Side-chain changes in a minibinder against carboxyvinyl-carboxyphosphonate phosphorylmutase

The binder covers the N-terminal helix of carboxyvinyl-carboxyphosphonate phosphorylmutase, along with the end of a neighbouring helix and nearby loops. This surface mixes hydrophobic side chains with polar and charged ones.

Target sequence: MNNVFDSIRQNELAEKFHALHHKDEMLVLPNAWDSASAKIFEESGFQAIATTSSGISWSCGYKDGEHIPPDLMIEVISRIAHSVKVPVTADIEAGYYGDDIDKYSKFISNVIEAGAVGINLEDGDSKTRRLVDINLQIKKLKSVKEISKQKGVNLFLNARTDAIELAKGDLKTKIQVCIERAKAFEEAGADGIFIPFIKEIETVAELKKAIKLPLNILINDLLNIAELRKLKVNRVSVGGKPMLASLNILRVIARELKNENDWHSLFVKDPNYPQVNNWFV

The starting design, an 89-residue minibinder: DDDDDEEDDALFASFSKEFQERVKAVYIYLYRNSGFTSKELRTALRKLLKFYKANGVPGGDPAALFEHTRKDLKFSEAAATFAVLVLLA

Computed backbone of the complex, before any changes:
Amino acid sequence: MNNVFDSIRQNELAEKFHALHHKDEMLVLPNAWDSASAKIFEESGFQAIATTSSGISWSCGYKDGEHIPPDLMIEVISRIAHSVKVPVTADIEAGYYGDDIDKYSKFISNVIEAGAVGINLEDGDSKTRRLVDINLQIKKLKSVKEISKQKGVNLFLNARTDAIELAKGDLKTKIQVCIERAKAFEEAGADGIFIPFIKEIETVAELKKAIKLPLNILINDLLNIAELRKLKVNRVSVGGKPMLASLNILRVIARELKNENDWHSLFVKDPNYPQVNNWFV
Amino acid sequence: DDDDDEEDDALFASFSKEFQERVKAVYIYLYRNSGFTSKELRTALRKLLKFYKANGVPGGDPAALFEHTRKDLKFSEAAATFAVLVLLA
């Protein structure tokens, strides 16, 4: 991105995305894995779109967990961000380069240049399945804020902690680790806190009381969306679930093609070829 | 807005690469260090570039340029500041 007007437009989207976290209405973020999924979400009226690292990795033939080449992840993020006019926030896992801050910082710069206006950055190490040392994570978060300033894009930093999954101890202990990490992330410059894998609404309530920043929850079948709205949760995302739902439909189609003479699942009326083809140049 | 974006892009591309880099650097500086919003800077930049395309990129004394843009050309404070910083960059 070399045009100053591109940078200005990207920052305007970033400022819009920040504002979406501070409204009374809960922000619902669908997660896209390619340009077509991003376009269908935009066409459906969503004001912002997230990416899903698992969906992107699987669509490219890689396992989730930073196995996809970082340059390919950047390329897909770029295709998504440039296919829509709404803000796009990128799930970049733990940042791909472990404790190599120089390579990590270049990767963050490339994510911004790809057109993202936000990121999810997690503190779970995919190789060790442990929480990243808090001092290293703080350094990584501060690096994001500095790069954001250098690029002139007010990137929304959604700092994710995997403490519910990865911390040792009972649920009470894990919640305390979440709260302690969230406070450290806030001090490091995070704009929001993301805590996935919560199974009980009472845990969400406790975290919402303790965390000042906008709180992002990953939906699952144990959480009631109406209860999340009642608790004033700021943001809900869906992760790789839309991609998995799409694969389920493909499985239905595959069964029909192999085993039946009625292939009705192929013949959808909406979207249709002219509609989808006109999404792209 | 899409028509404005295409017009903005074509206008900006009509300047030398060296000027484009100076303008980008000034935008980032003002975004980080001024009280101007991104919208104010966009409006200022659009007006500045249209004027420079029609009349040439100015040289000379920064204080005189600031006074001229503010008083004679009725540029906003953001646009006049932008113009001066591009001259100085």

All structures and effects on binding here are computed, not measured, and may be mistaken. Each design is made from, and compared with, the best one so far, called the template.

1. Q: What does S38A do in binder helix 3, where Ser38 only grazes target Ile8, Asn11, Glu12 and Glu15? A: Predicted affinity rises, and S38A enters the template. Ala38 rests against target Asn11 and Glu12 and makes a backbone hydrogen bond to Glu15, while binder Tyr27 gains a hydrogen bond to target Asn11. Alanine probably suits both the helix and the close fit, with no hydroxyl to strip of water.

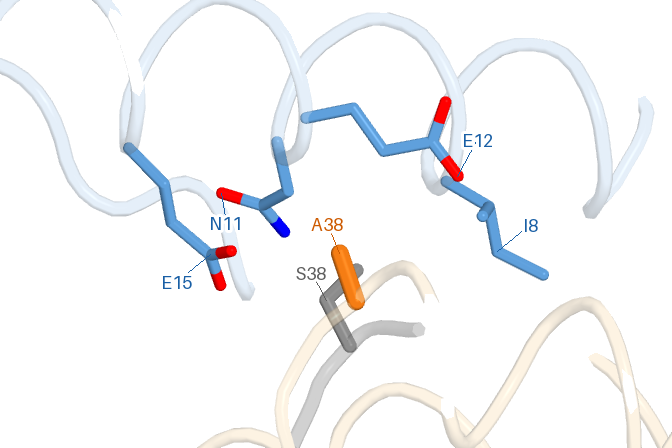
S38A beside target Ile8, Asn11, Glu12 and Glu15, with the old side chain gray, the new one orange and target residues blue. Each close-up shows one of several predicted models, with close polar atoms joined by dashes; only those that persist from model to model count as bonds in the text.

2. Q: Phe12 in binder helix 1 lies against target Asn3, Val4 and Phe5. What if F12Y adds a hydroxyl? A: Predicted affinity is about the same, so the template stays. Tyr12 covers the same residues, suggesting that the ring does the work.

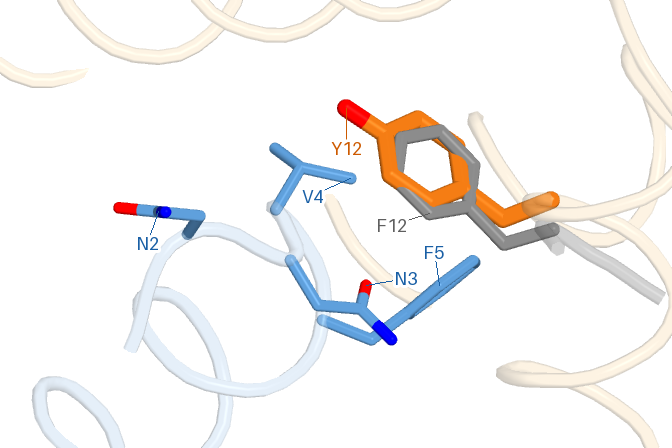
F12Y beside target Asn3, Val4 and Phe5.

3. Q: Binder Asp5 forms a salt bridge with target Arg9. In helix 2, Ile28 touches target Lys151 and Gly152, while Tyr31 meets target Asn11 and Asn154 and hydrogen-bonds to Glu15. How do D5A, I28L and Y31K fare together? A: The design is far inferior by the score and is dropped. It cannot be placed reliably on the target, so its contacts are unknown. Trading a broad ring for a flexible, charged lysine is a plausible cause, but the changes are not separated.

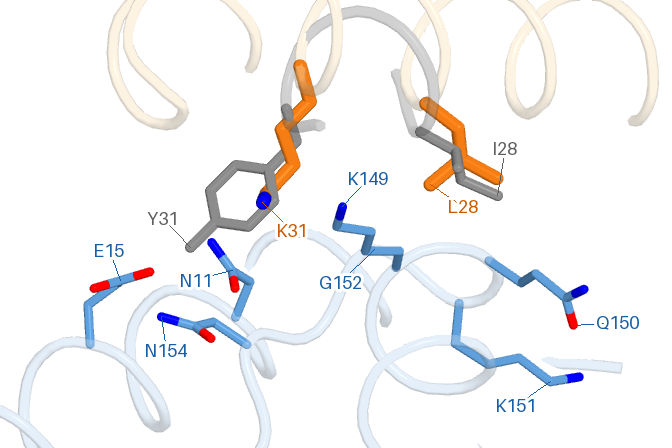
Y31K and I28L near target Asn11, Glu15, Lys151, Gly152 and Asn154.

4. Q: What happens when F12Y, over target Asn3, Val4 and Phe5, is paired with K39R in helix 3, where binder Lys39 just brushes target Glu12? A: Predicted affinity hardly moves, and neither change is kept. Tyr12 preserves the ring's contacts, and Arg39 remains at the fringe of Glu12, so exchanging positive side chains seems to add little.

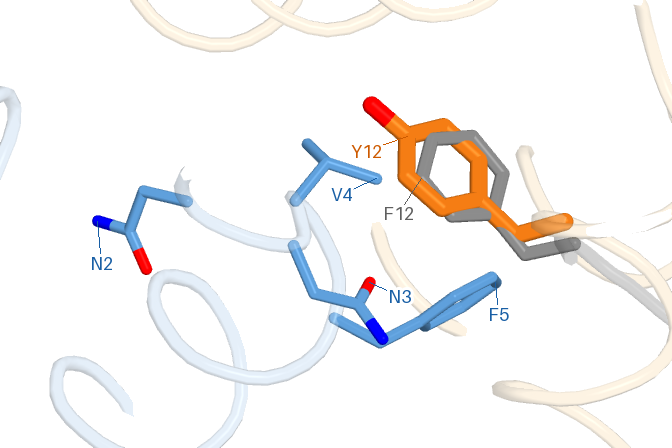
F12Y with target Asn2 through Phe5.

5. Q: Binder Phe12 covers target Asn3 through Phe5, binder Tyr31 contacts target Asn11, Glu15 and Asn154, and Tyr52 in helix 3 has no lasting target contact. What comes of F12W, Y31F and Y52F? A: Predicted affinity rises sharply, and all three join the template. Trp12 keeps the same partners, and Phe52 stays off the interface. Phe31 gives up the hydrogen bond to Glu15 and nestles among target Asn11, Lys149, Gly152, Val153 and Asn154. Binder Tyr27 switches its hydrogen bond from target Asn11 to the Gly152 backbone, and binder Arg32 gains a salt bridge with target Glu146. Losing the hydroxyl at 31 may let helix 2 settle against the target loop, although no change is tested alone.

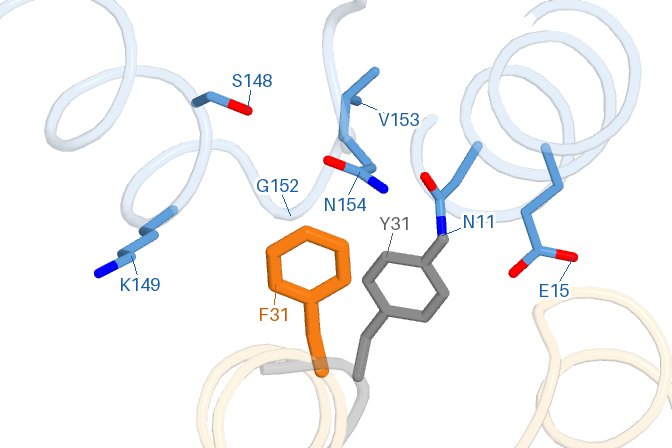
Y31F among target Asn11, Glu15, Lys149, Gly152, Val153 and Asn154.

6. Q: Binder Trp12 lies over target Asn3 through Phe5. In helix 2, Lys17 has no regular target partner, while Arg32 pairs with target Glu146 and touches Lys149. What do W12N, K17L and R32H do? A: Predicted affinity falls steeply, and the template stands. Asn12 reaches only Phe5. His32 hydrogen-bonds to the Lys149 backbone but lacks the salt bridge, and binder Tyr27 loses its hold on target Gly152. The missing ring and the lost polar links could both contribute.

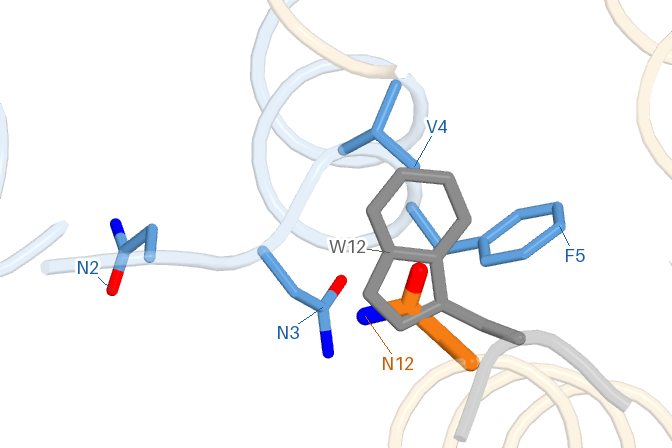
W12N beside target Asn3, Val4 and Phe5.

7. Q: How does W12Y alone affect the design, given that Trp12 rests on target Asn3, Val4 and Phe5? A: It is roughly level by the score, and Trp12 stays. Tyr12 meets the same residues, though binder Lys24 and Leu45 lose contact with target Val4, and binder Arg46 with Phe5. Since tyrosine also matches phenylalanine in design 2, any of these three rings seems to serve. That makes Y31F the likelier source of the gain in design 5.

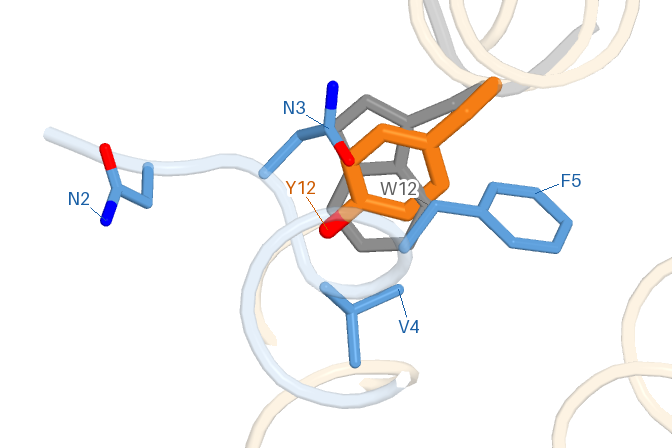
W12Y next to target Asn3, Val4 and Phe5.

8. Q: Tyr27 in binder helix 2 touches target Val4, Ile8 and Gly152 and hydrogen-bonds to the Gly152 backbone. What is the effect of Y27F? A: There is a large fall in predicted affinity, and the change is rejected. No trustworthy bound arrangement emerges. Because only the hydroxyl is removed, its hydrogen bond probably anchors the ring between the target's N-terminal helix and the loop.

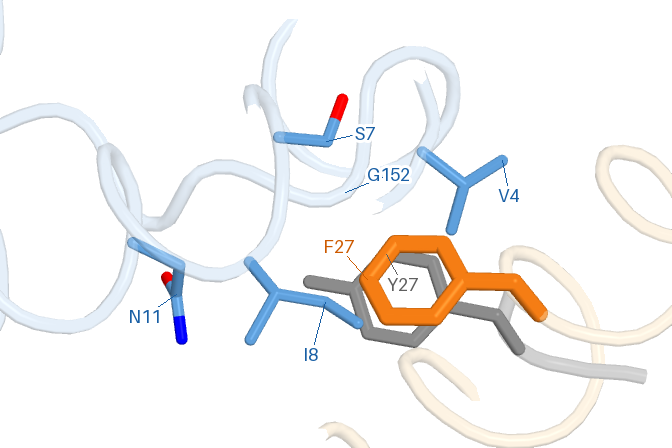
Y27F with target Val4, Ile8, Asn11 and Gly152.

9. Q: Asp9 in binder helix 1 hydrogen-bonds to target Asn3 and pairs with Arg9, while sitting near the like-charged Asp6. Binder Lys39 skims target Glu12. What about D9F with K39E? A: By the score this pair is far inferior, and it is discarded. Its position on the target is uncertain. Phenylalanine cannot make aspartate's polar links, and Glu39 might repel Glu12, so either could be responsible.

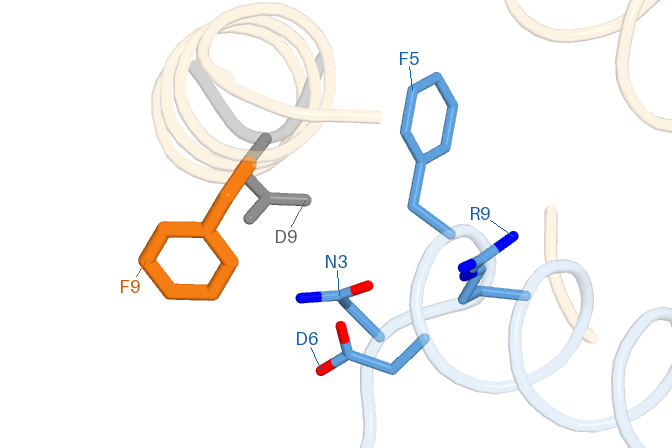
D9F near target Asn3, Phe5, Asp6 and Arg9.

10. Q: Binder Lys17 is off the interface, Phe31 sits against target Asn11, Lys149 and the Gly152 to Asn154 loop, and Leu45 in helix 3 contacts target Val4, Phe5 and Ile8. How do K17I, F31Y and L45Y turn out? A: Predicted affinity falls a long way, and none is kept. With no dependable model of the complex, the cause is a guess: Tyr45 may crowd the hydrophobic patch, or the restored hydroxyl at 31 may disturb the fit against the loop.

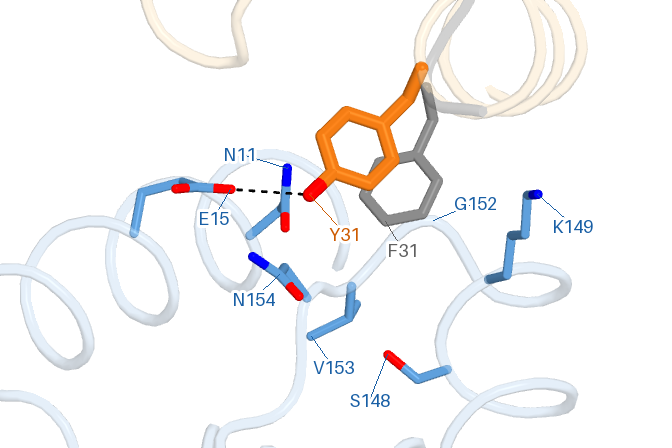
F31Y among target Asn11, Glu15, Lys149, Gly152 and Asn154.

11. Q: Gln20 in binder helix 2 makes only glancing contact with target Met1. What does Q20L bring? A: The design is inferior by the score, so Gln20 remains. Leu20 also scarcely reaches Met1, and the contacts do not explain the loss.

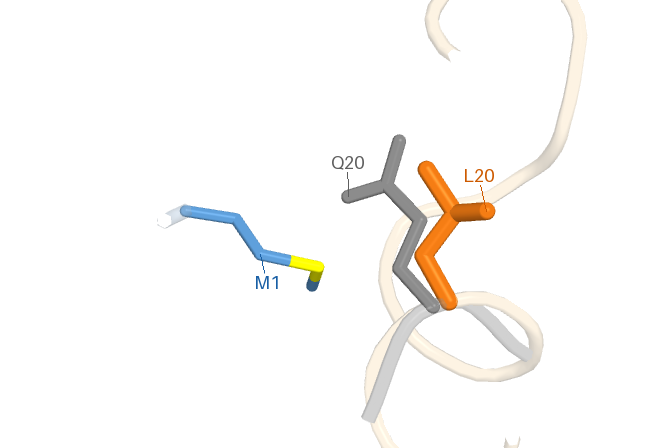
Q20L beside target Met1.

12. Q: Binder Asp8, in helix 1, leans on target Phe5, binder Asp9 links to target Asn3 and Arg9, and binder Leu45 covers target Val4, Phe5 and Ile8. What follows from D8S, D9E and L45M? A: Predicted affinity falls heavily, leaving the template as it is. The binder's placement is unresolved. Glutamate and methionine preserve charge and hydrophobicity respectively, so length and shape may matter, though the smaller Ser8 could also be the cause.

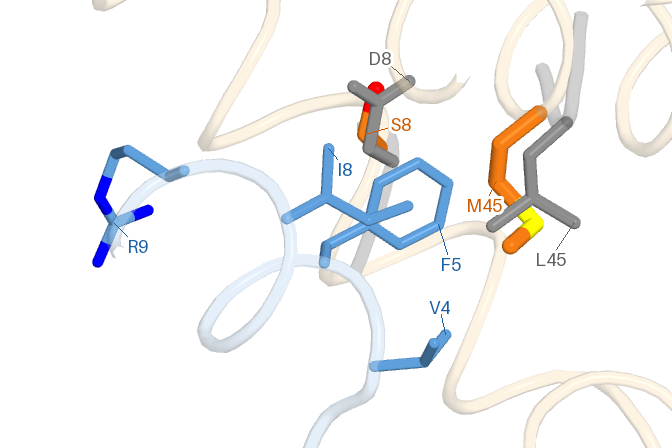
L45M and D8S with target Val4, Phe5, Ile8 and Arg9.

13. Q: Binder Asp9 bonds with target Asn3 and Arg9 close to the negative Asp6, while Glu21 in helix 2 has no persistent target contact. What if D9Q and E21Q neutralize both? A: Predicted affinity falls, and both acids are retained. Gln9 hydrogen-bonds to Asn3 and Asp6 but loses the salt bridge, and Gln21 still lacks a steady partner. Binder Asp8 now pairs with target Arg9, but binder Asp5 and Arg42 come near like charges, target Asp6 and Arg9 respectively. This rearranged network may be less favorable, although E21Q could contribute.

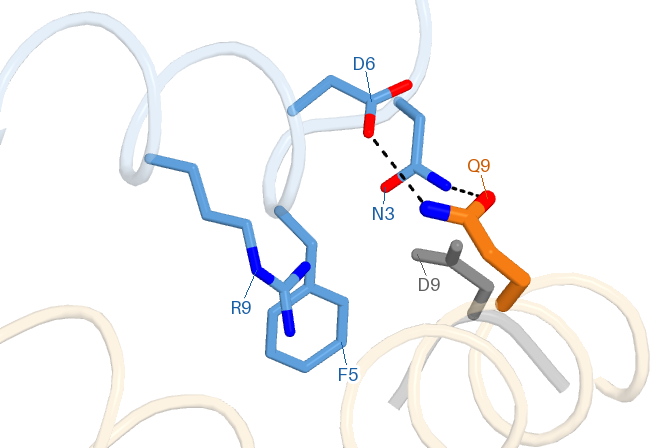
D9Q beside target Asn3, Phe5, Asp6 and Arg9.

14. Q: What does L45K do on its own, where binder Leu45 meets target Val4, Phe5 and Ile8? A: The result is far inferior by the score and is set aside. No reliable complex is predicted. Burying a charge against these nonpolar side chains would probably cost the lysine its surrounding water with little in return.

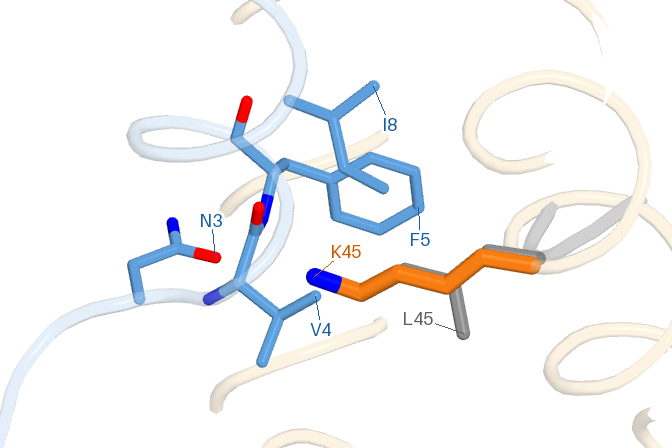
L45K laid onto the earlier design's pose, beside target Val4, Phe5 and Ile8.

15. Q: Asp5 in binder helix 1 touches target Arg9 and forms a salt bridge with it, and Lys24 in helix 2 rests on target Val4. How do D5A and K24H fare? A: The design is superior by the score and becomes the template. Ala5 still touches Arg9 without the salt bridge, and His24 contacts both target Met1 and Val4. The histidine ring may cover the target's N-terminus better, and alanine may steady helix 1, but their shares are unknown.

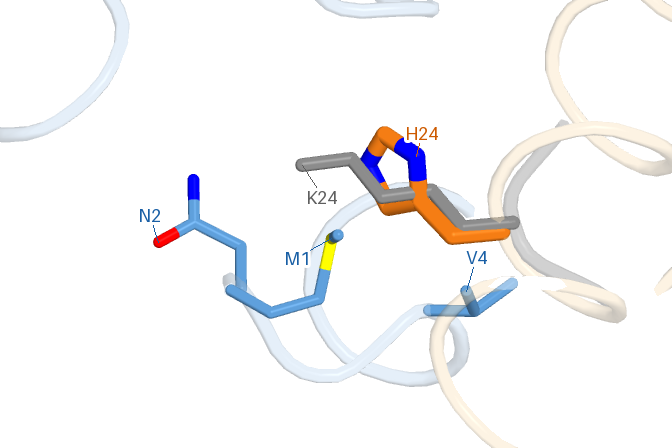
K24H with target Met1, Asn2 and Val4.

The best design overall is design 15, which carries D5A, F12W, K24H, Y31F, S38A and Y52F. Its predicted affinity is far above that of the start, and its interface is modelled with confidence.

Final sequence: DDDDAEEDDALWASFSKEFQERVHAVYIYLFRNSGFTAKELRTALRKLLKFFKANGVPGGDPAALFEHTRKDLKFSEAAATFAVLVLLA

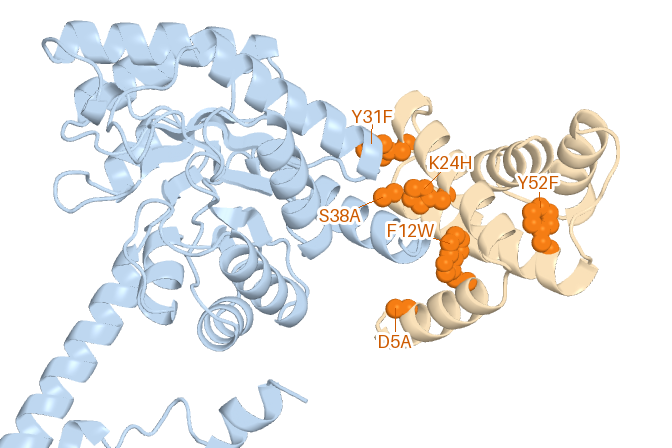
The whole final complex, with the target pale blue, the binder pale orange and side chains that differ from the start as orange spheres.

The predictions favor a binder that covers target Val4, Phe5 and Ile8 with nonpolar surface, using an aromatic ring at position 12 (Phe, Tyr or Trp) and leucine at 45. Against the target loop around Gly152, they favor tyrosine at 27, whose hydroxyl reaches the backbone, and probably phenylalanine at 31. Alanine suits position 38, and histidine at 24 with alanine at 5 is favored as a pair. Around this core, the best model keeps salt bridges from binder Asp9, Arg32 and Arg42 to target Arg9, Glu146 and Glu12, respectively.

The predictions argue against a buried charge at 45, removal of the hydroxyl at 27 and leucine at 20. Less certainly, because these come with other changes, they also disfavor a small polar residue at 12 and replacement of binder Asp9 or Arg32.